# A minibinder along the strand and helix of endo alpha-1,4 polygalactosaminidase

A phenylalanine projects from a helix of our target, the endo alpha-1,4 polygalactosaminidase of Nocardioidaceae, and nonpolar side chains of a 79-residue minibinder gather around it.

Target sequence: MDDPLCAGRFRRVELDNLDSWDRSRRLITRADNRAFAKILTRRGHAAGLAVAQKNWAELATVGPELGFDFVVAEECGRYRECGAYAAAYGDRVLVAEYRRKDFRRACTRWGDRLSIVLRDRAVSVDGVNRRC

Starting binder: MRKYKAKIGFPNGIYVKIYDEDEEEFIDAAAELLKAAFKFFGLDKELLEKIIKEIEENFKNPKNYEFKNDDIYVRLYKD

Here is the predicted structure of the unmutated complex.
């Protein structure tokens, strides 16, 4: 499945599921997850790639410090989280909304500052793809 | 759309998606991220080398390539 923002034009790494540690047989703390994310951002940059944070608004306050260059924020309009991302990343926030009403509200409030698209949840080639 | 992508999942549930159209750069990035992850989680170096070799072998025709065990998930995508 391609990136909902159609960002396939530039080379990057996206890190997702950043607060999950329950799939491992090893106990992994939240601090360990942040240390791992910092290692991955450093290695992605060494390989010449931009590195994106994917979601997790609570991490946004430290995301740039961990080495993330921008954030891909799904449904931050729907969940009213776009402000947290914008506070940490400025205009380096790429927003995907999947409901038309959430998209319109996000565009009204954030469309002048953030990159916002409306997509179908499958992010299909022939599905909706509209920007503010 | 990008021609080559990878999804790599790690023991703590974090996963990465790699978007790069250049074969050499893509393989180098995947290998570097996997090496760092294997060191961080203390995973088997022989498995690391096997996975990297499989990525290299399947890069040009990744349609059905998938590796999964209790610790690591790797899938390659085309287009």
């Amino acid at each position: 499945m391609d990136d909902p923002l159609c960002a396939g034009r530039f080379r990057r790494v996206e890190l997702d599921n950043l607060d999950s540690w329950d799939r491992s047989r090893r106990l992994i703390t939240r601090a360990d997850n942040r240390a791992f994310a910092k290692i991955l951002t450093r290695r992605g940059h060494a390989a010449g790639l931009a590195v994106a944070q994917k979601n997790w608004a609570e991490l946004a306050t430290v995301g740039p410090e961990l080495g993330f260059d921008f954030v891909v924020a799904e449904e931050c309009g729907r969940y009213r989280e776009c402000g947290a991302y914008a506070a940490a990343y400025g205009d380096r926030v790429l927003v995907a909304e999947y409901r038309r009403k959430d998209f319109r509200r996000a565009c009204t409030r954030w469309g002048d500052r953030l990159s916002i698209v409306l997509r179908d949840r499958a992010v299909s080639v022939d599905g909706v793809n509209r920007r503010c | 759309m990008r021609k080559y992508k990878a999804k790599i999942g790690f023991p703590n549930g974090i996963y990465v998606k790699i978007y790069d159209e250049d074969e050499e750069e893509f393989i180098d990035a995947a290998a570097e991220l996997l090496k760092a992850a294997f060191k961080f989680f203390g995973l088997d170096k022989e498995l690391l080398e096997k996975i990297i070799k499989e990525i290299e072998e399947n890069f040009k025709n990744p349609k059905n390539y998938e590796f999964k065990n209790d610790d690591i998930y790797v899938r390659l995508y085309k287009d």

That residue is the target's Phe36. The binder's first helix lies against the helix that carries it, while the binder's second strand pairs with the target's backbone from Arg12 to Asp16. Every structure and change in binding here is computed, and none is measured. Each design edits the best binder so far, called the working design.

## The paired strand and its neighbouring loops

What happens with arginine in place of Lys3 and isoleucine in place of Tyr15? The design ranks better, and both edits carry forward. Arg3 rests on the target's Phe10, where lysine had no lasting contact. Ile15 gives up tyrosine's hydrogen bond to the target's Asp16 but preserves the backbone pairing. Isoleucine's preference for strands may help, as may the new packing, though the edits cannot be judged separately.

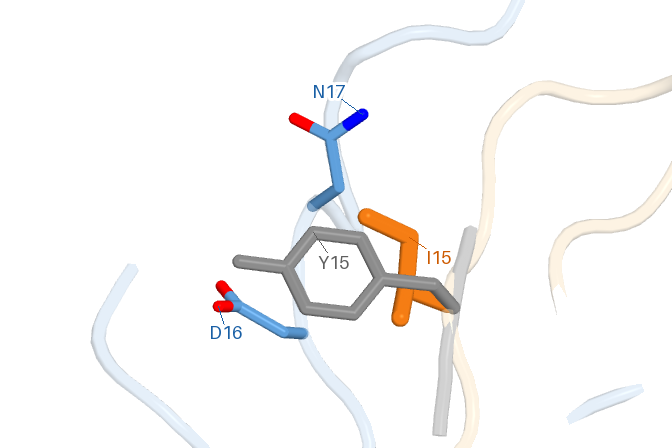
Isoleucine in place of Tyr15 beside Asp16 and Asn17, with the old side chain gray, the new one orange and these target residues blue. In every panel, a dashed line is a polar contact in that particular model; only those that persist from model to model count as bonds in the text.

Suppose we put valine in place of Phe10, leucine in place of Lys17, glutamate in place of Tyr19 and leucine in place of Ala36? Predicted binding is far weaker, and no reliable complex emerges. The original residues meet the target's Phe36, Asp16, Arg12 and Arg43, respectively. Removing aromatic packing and a salt bridge together may be too much.

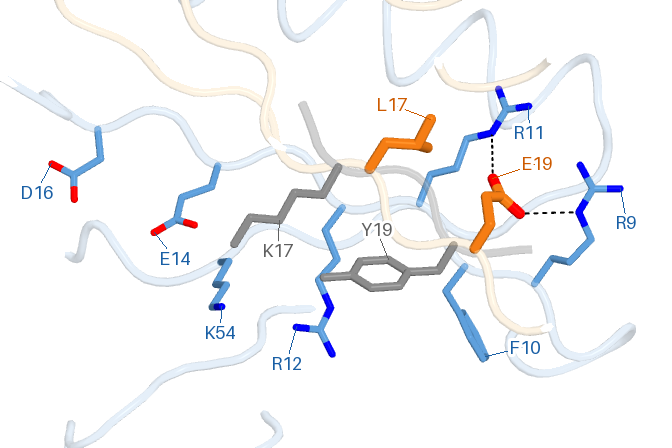
Glutamate in place of Tyr19 and leucine in place of Lys17, near the target's Phe10, Arg12, Glu14 and Asp16.

How about threonine in place of Asn12 and methionine in place of Ile14? This pair comes out ahead in the prediction and joins the working design. Both positions let go of the target's Asn33 and gain backbone hydrogen bonds to its Ser20. Thr12 touches the target's Leu27 as well as Ile28, while Met14 stays against its Leu18 and Phe36. A compact threonine and a flexible methionine plausibly settle better here.

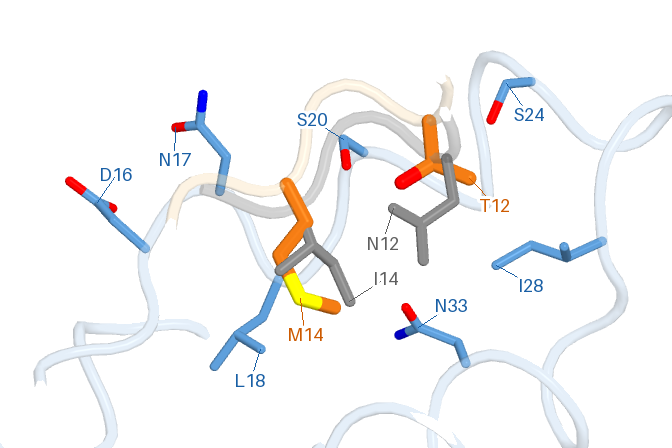
Methionine in place of Ile14 and threonine in place of Asn12, among the target's Leu18, Ser20, Ile28 and Asn33.

## Around the target's Phe10 and Arg11

What would you expect from phenylalanine in place of Tyr19 and glutamine in place of Glu25? The design ranks worse. Phe19 keeps the backbone pairing but trades the target's Phe10 for its Glu14. Neutral Gln25 only grazes the target's Arg11, with which glutamate forms a salt bridge. Either loss could matter.

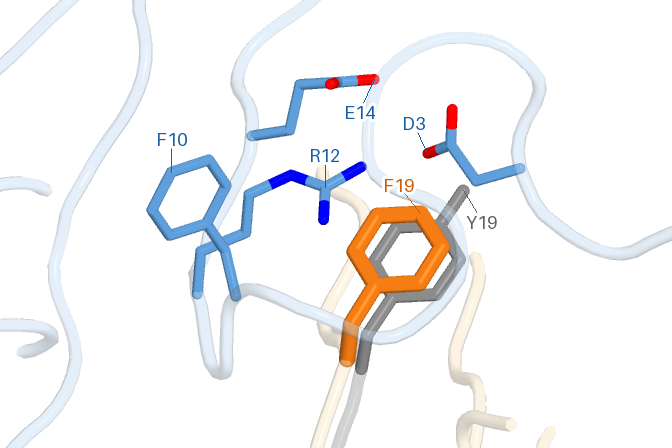
Phenylalanine in place of Tyr19, with the target's Phe10, Arg12 and Glu14.

And if glutamine in place of Glu25 comes with aspartate in place of Glu21? Predicted binding is about the same, so the working design stands. Position 21 leaves the target's Phe10 to form a salt bridge with its Arg11, while Gln25 hydrogen-bonds to that arginine and the backbone of the target's Ala47. One acid seems to cover for the other.

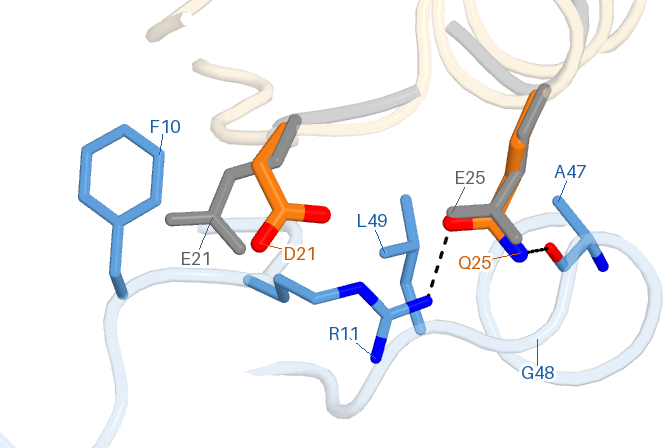
Glutamine in place of Glu25 and aspartate in place of Glu21, near the target's Phe10, Arg11 and Ala47.

## The binder's helix and the strands beside it

What follows from threonine in place of Ile18 and arginine in place of Phe40? By the model, the design is far less likely to bind, and its placement is uncertain. Phe40 ordinarily lies against the target's Asp32 and Phe36, and a charged chain may substitute poorly for its ring. Ile18 hardly reaches the target but might support the binder's fold.

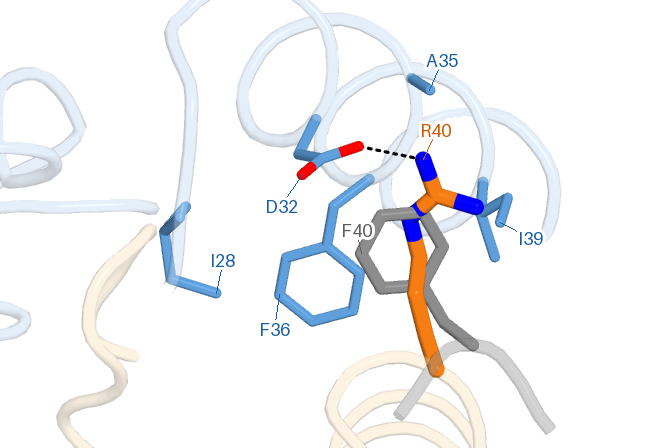
Arginine in place of Phe40, with the target's Asp32, Phe36 and Ile39.

How do those positions respond to tryptophan in place of Ile18 and valine in place of Phe40? The design ranks far worse. Val40 reaches the same target residues as phenylalanine, and Trp18 adds no firm contact. The binder shifts, however, and Thr12 loses its bond to the target's Ser20. Redistributing bulk may change how the binder sits.

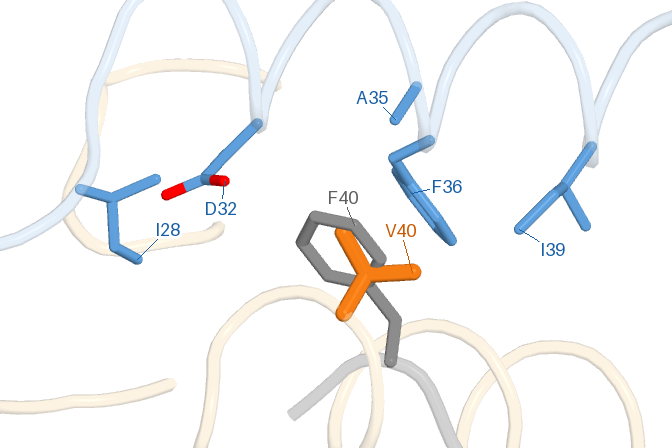
Valine in place of Phe40, beside the target's Asp32, Ala35 and Phe36.

What of glutamate in place of Lys5, threonine in place of Asp20, lysine in place of Glu25 and proline in place of Ala36? Predicted binding is much weaker. Positions 20 and 25 lose their salt bridges to the target's Arg11, and Lys25 brings a positive charge beside it. Position 5 leaves the target's Asp2 and Phe10. Pro36 still touches the target's Arg43, but proline may distort the binder's helix.

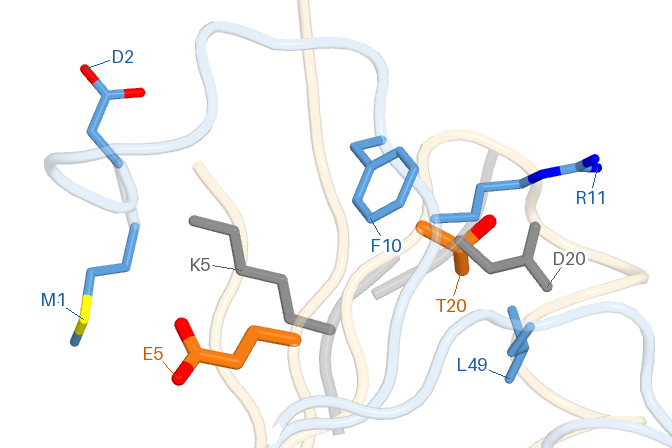
Glutamate in place of Lys5 and threonine in place of Asp20, with the target's Asp2, Phe10 and Arg11.

Where do isoleucine in place of Phe10 and tyrosine in place of Lys17 take us? The design falls far behind in the prediction. Ile10 still meets the target's Phe36, while Tyr17 exchanges a salt bridge with the target's Asp16 for a hydrogen bond to its Asp19. The binder moves and loses backbone bonds at Thr12 and Gly13. The missing charge or isoleucine's branched shape could be responsible.

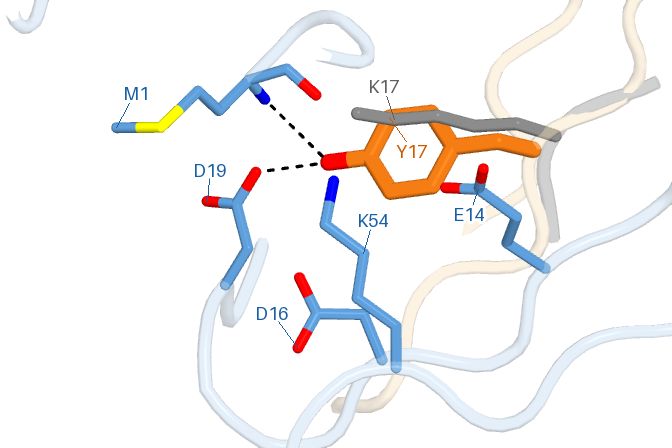
Tyrosine in place of Lys17, near the target's Glu14, Asp16 and Asp19.

What do valine in place of Ile18 and valine in place of Leu33 do? The design ranks far worse. Leu33 fits among the target's Val13, Leu40 and Arg43, whereas Val33 only brushes Leu40, and the binder shifts. Position 18 remains marginal to the interface, so leucine's lost reach is a reasonable suspect, though it is not tested alone.

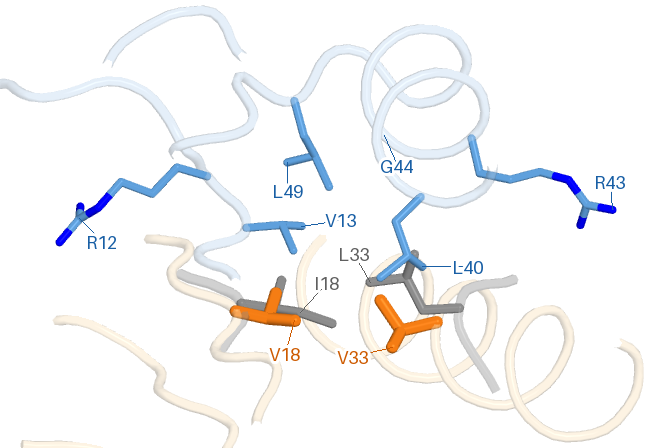
Valine in place of both Leu33 and Ile18, facing the target's Val13, Leu40 and Arg43.

## Along the second strand and its flanks

Can you call the result of valine in place of Thr12, arginine in place of Lys17, leucine in place of Glu21 and glutamine in place of Glu25? Predicted binding is far weaker. Arg17 preserves lysine's contacts, but Val12 loses the target's Ser20 and Leu27, and Leu21 leaves its Phe10. Gln25 offers the target's Arg11 a hydrogen bond instead of a salt bridge. These losses probably accumulate.

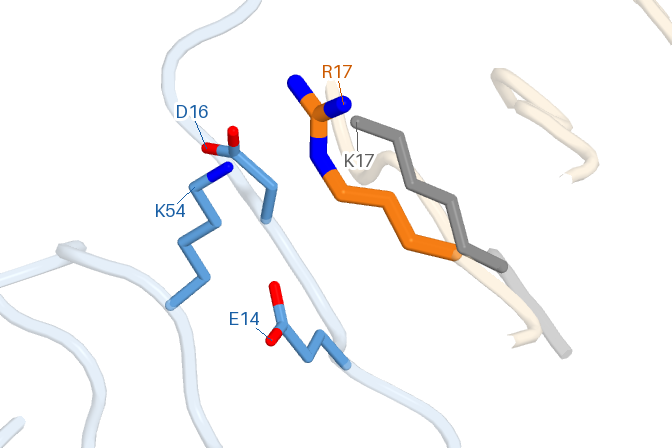
Arginine in place of Lys17, with the target's Glu14, Asp16 and Lys54.

What about isoleucine in place of Met14, together with alanine in place of Glu25? This design comes out behind in the prediction. Ile14 keeps the target's Phe36 but loses its Leu18 and Ser20, and alanine cannot pair with its Arg11. The result is consistent with a preference for methionine, for the acid, or for both.

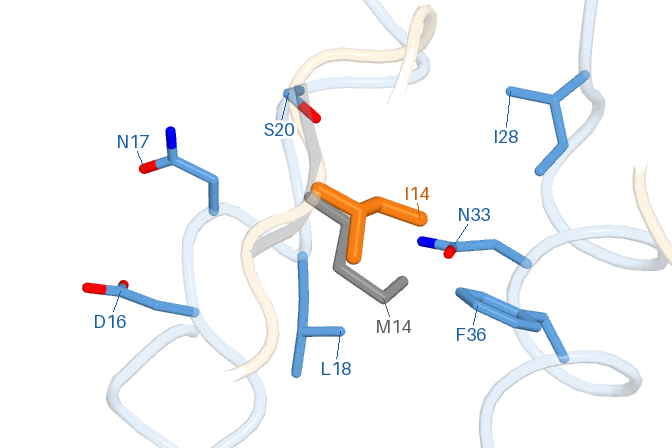
Isoleucine in place of Met14, among the target's Leu18, Ser20 and Phe36.

How does the binder fare with histidine in place of Ile15 and isoleucine in place of Glu21? It is much less likely to bind, by the model. His15 retains the backbone pairing and lies against the target's Asp16 and Asn17. Meanwhile, binder positions 3, 5, 19 and 21 all lose their hold on the target's Phe10, which may account for the drop.

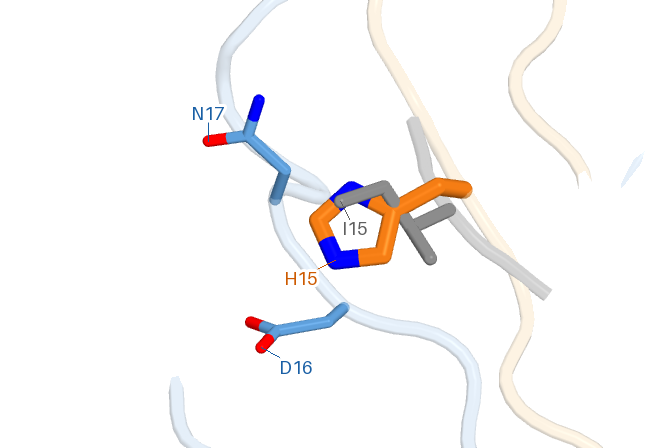
Histidine in place of Ile15, beside the target's Asp16 and Asn17.

Suppose we combine isoleucine in place of Val16, phenylalanine in place of Tyr19, leucine in place of Asp20 and valine in place of Glu66? The design ranks worse. Ile16 additionally reaches the target's Leu40, and Phe19 its Glu14, while position 66 stays out of contact. Leu20 lies against the target's Arg11 and Leu49 but forfeits aspartate's salt bridge, and Met14 loses its bond to the target's Ser20. The added packing apparently does not compensate.

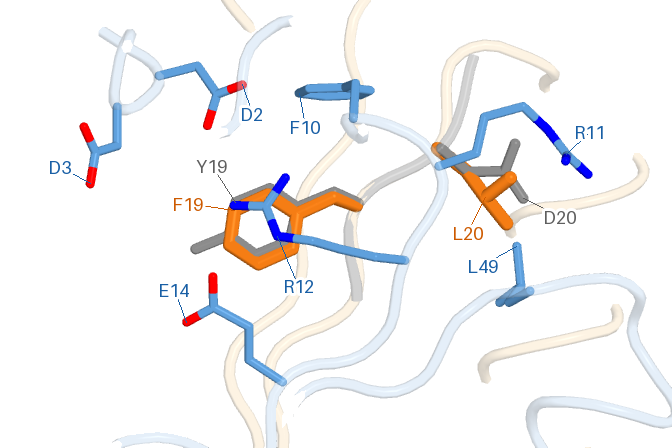
Phenylalanine in place of Tyr19 and leucine in place of Asp20, near the target's Phe10, Arg11, Glu14 and Leu49.

What if we take just arginine in place of Lys17 and leucine in place of Asp20? Predicted binding is weaker. Arg17 maintains the salt bridge to the target's Asp16, and Leu20 again swaps a charge pair for packing. In the binder's helix, Leu33 slips off the target's Leu40 and Arg43, and Glu32 loses a backbone bond to that arginine, which may be the greater cost.

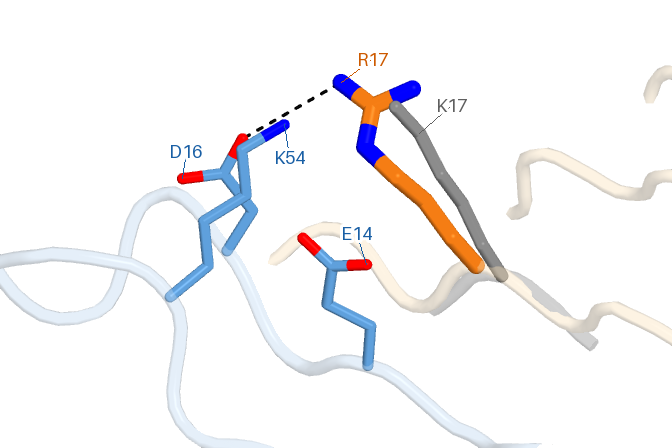
Arginine in place of Lys17, near the target's Glu14, Asp16 and Lys54.

What comes of leucine in place of Gly13, aspartate in place of Tyr19, methionine in place of Asp20 and leucine in place of Phe40? The design ranks far worse, with no dependable structure to inspect. In the working design these positions meet the target's Asn17, Arg12, Arg11 and Phe36, respectively. Glycine may allow a backbone shape that leucine resists, and the lost rings could also matter.

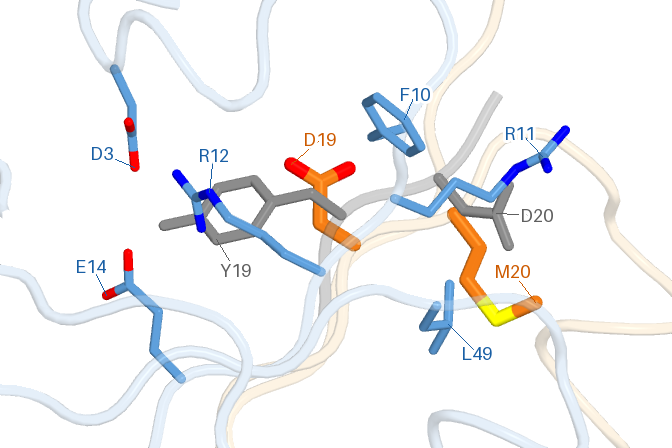
Aspartate in place of Tyr19 and methionine in place of Asp20, with the target's Phe10, Arg11 and Arg12.

How about leucine in place of Phe10, arginine in place of Lys17, leucine in place of Asp20 and serine in place of Ala37? Predicted binding is stronger, and this becomes the working design. Leu10 keeps the contact with the target's Phe36, which Ser37 touches more lightly than alanine does. Arg17 holds the target's Asp16 and leans on its Glu14, while Leu20 trades the salt bridge for packing against its Arg11 and Leu49. Since the edits at 17 and 20 rank worse by themselves, Leu10, Ser37 or both appear to tip the balance. The contacts do not show why.

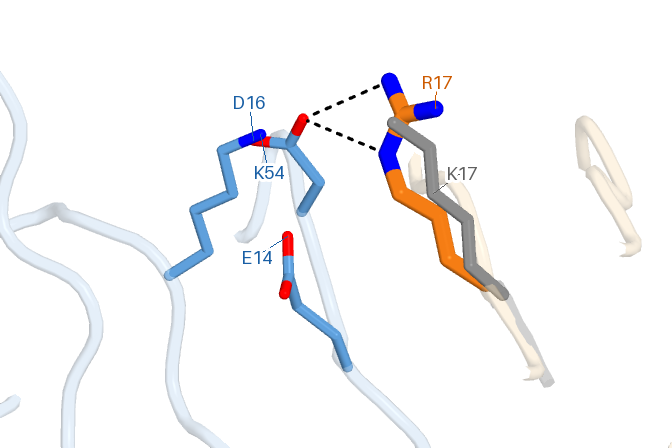
Arginine in place of Lys17, alongside the target's Glu14, Asp16 and Lys54.

## The whole interface

That design is the best overall and ranks far better than the start, with a confidently predicted interface. It carries Arg3, Leu10, Thr12, Met14, Ile15, Arg17, Leu20 and Ser37.

Final binder: MRRYKAKIGLPTGMIVRIYLEDEEEFIDAAAELLKASFKFFGLDKELLEKIIKEIEENFKNPKNYEFKNDDIYVRLYKD

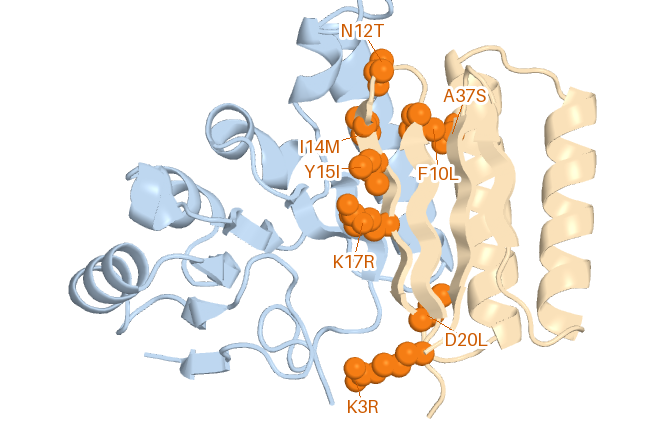
The final complex, with the target pale blue, the binder pale orange and side chains that differ from the start as orange spheres.

So what does this target want? The predictions favor a binder strand paired through positions 15, 17 and 19 with the target's Asp16, Glu14 and Arg12, with a positive side chain at 17. They favor a nonpolar surround for the target's Phe36, supplied by the binder's Leu10, Met14, Phe40 and Phe41, and a small polar residue at 12 near the target's Ser20. Along the binder's helix, Leu33 reaches the target's Val13 and Arg43, and Glu32 pairs with that arginine.

The favored designs also cover the target's Phe10 with the binder's Arg3, Lys5, Tyr19 and Glu21, and keep an acid such as Glu25 beside the target's Arg11, although position 20 can be nonpolar in suitable company. Because the edits come in groups, the cautions are inferences: avoid shortening Leu33, replacing Ile18, removing the rings at 19 and 40, putting proline in the helix, or facing the target's Arg11 with a positive charge.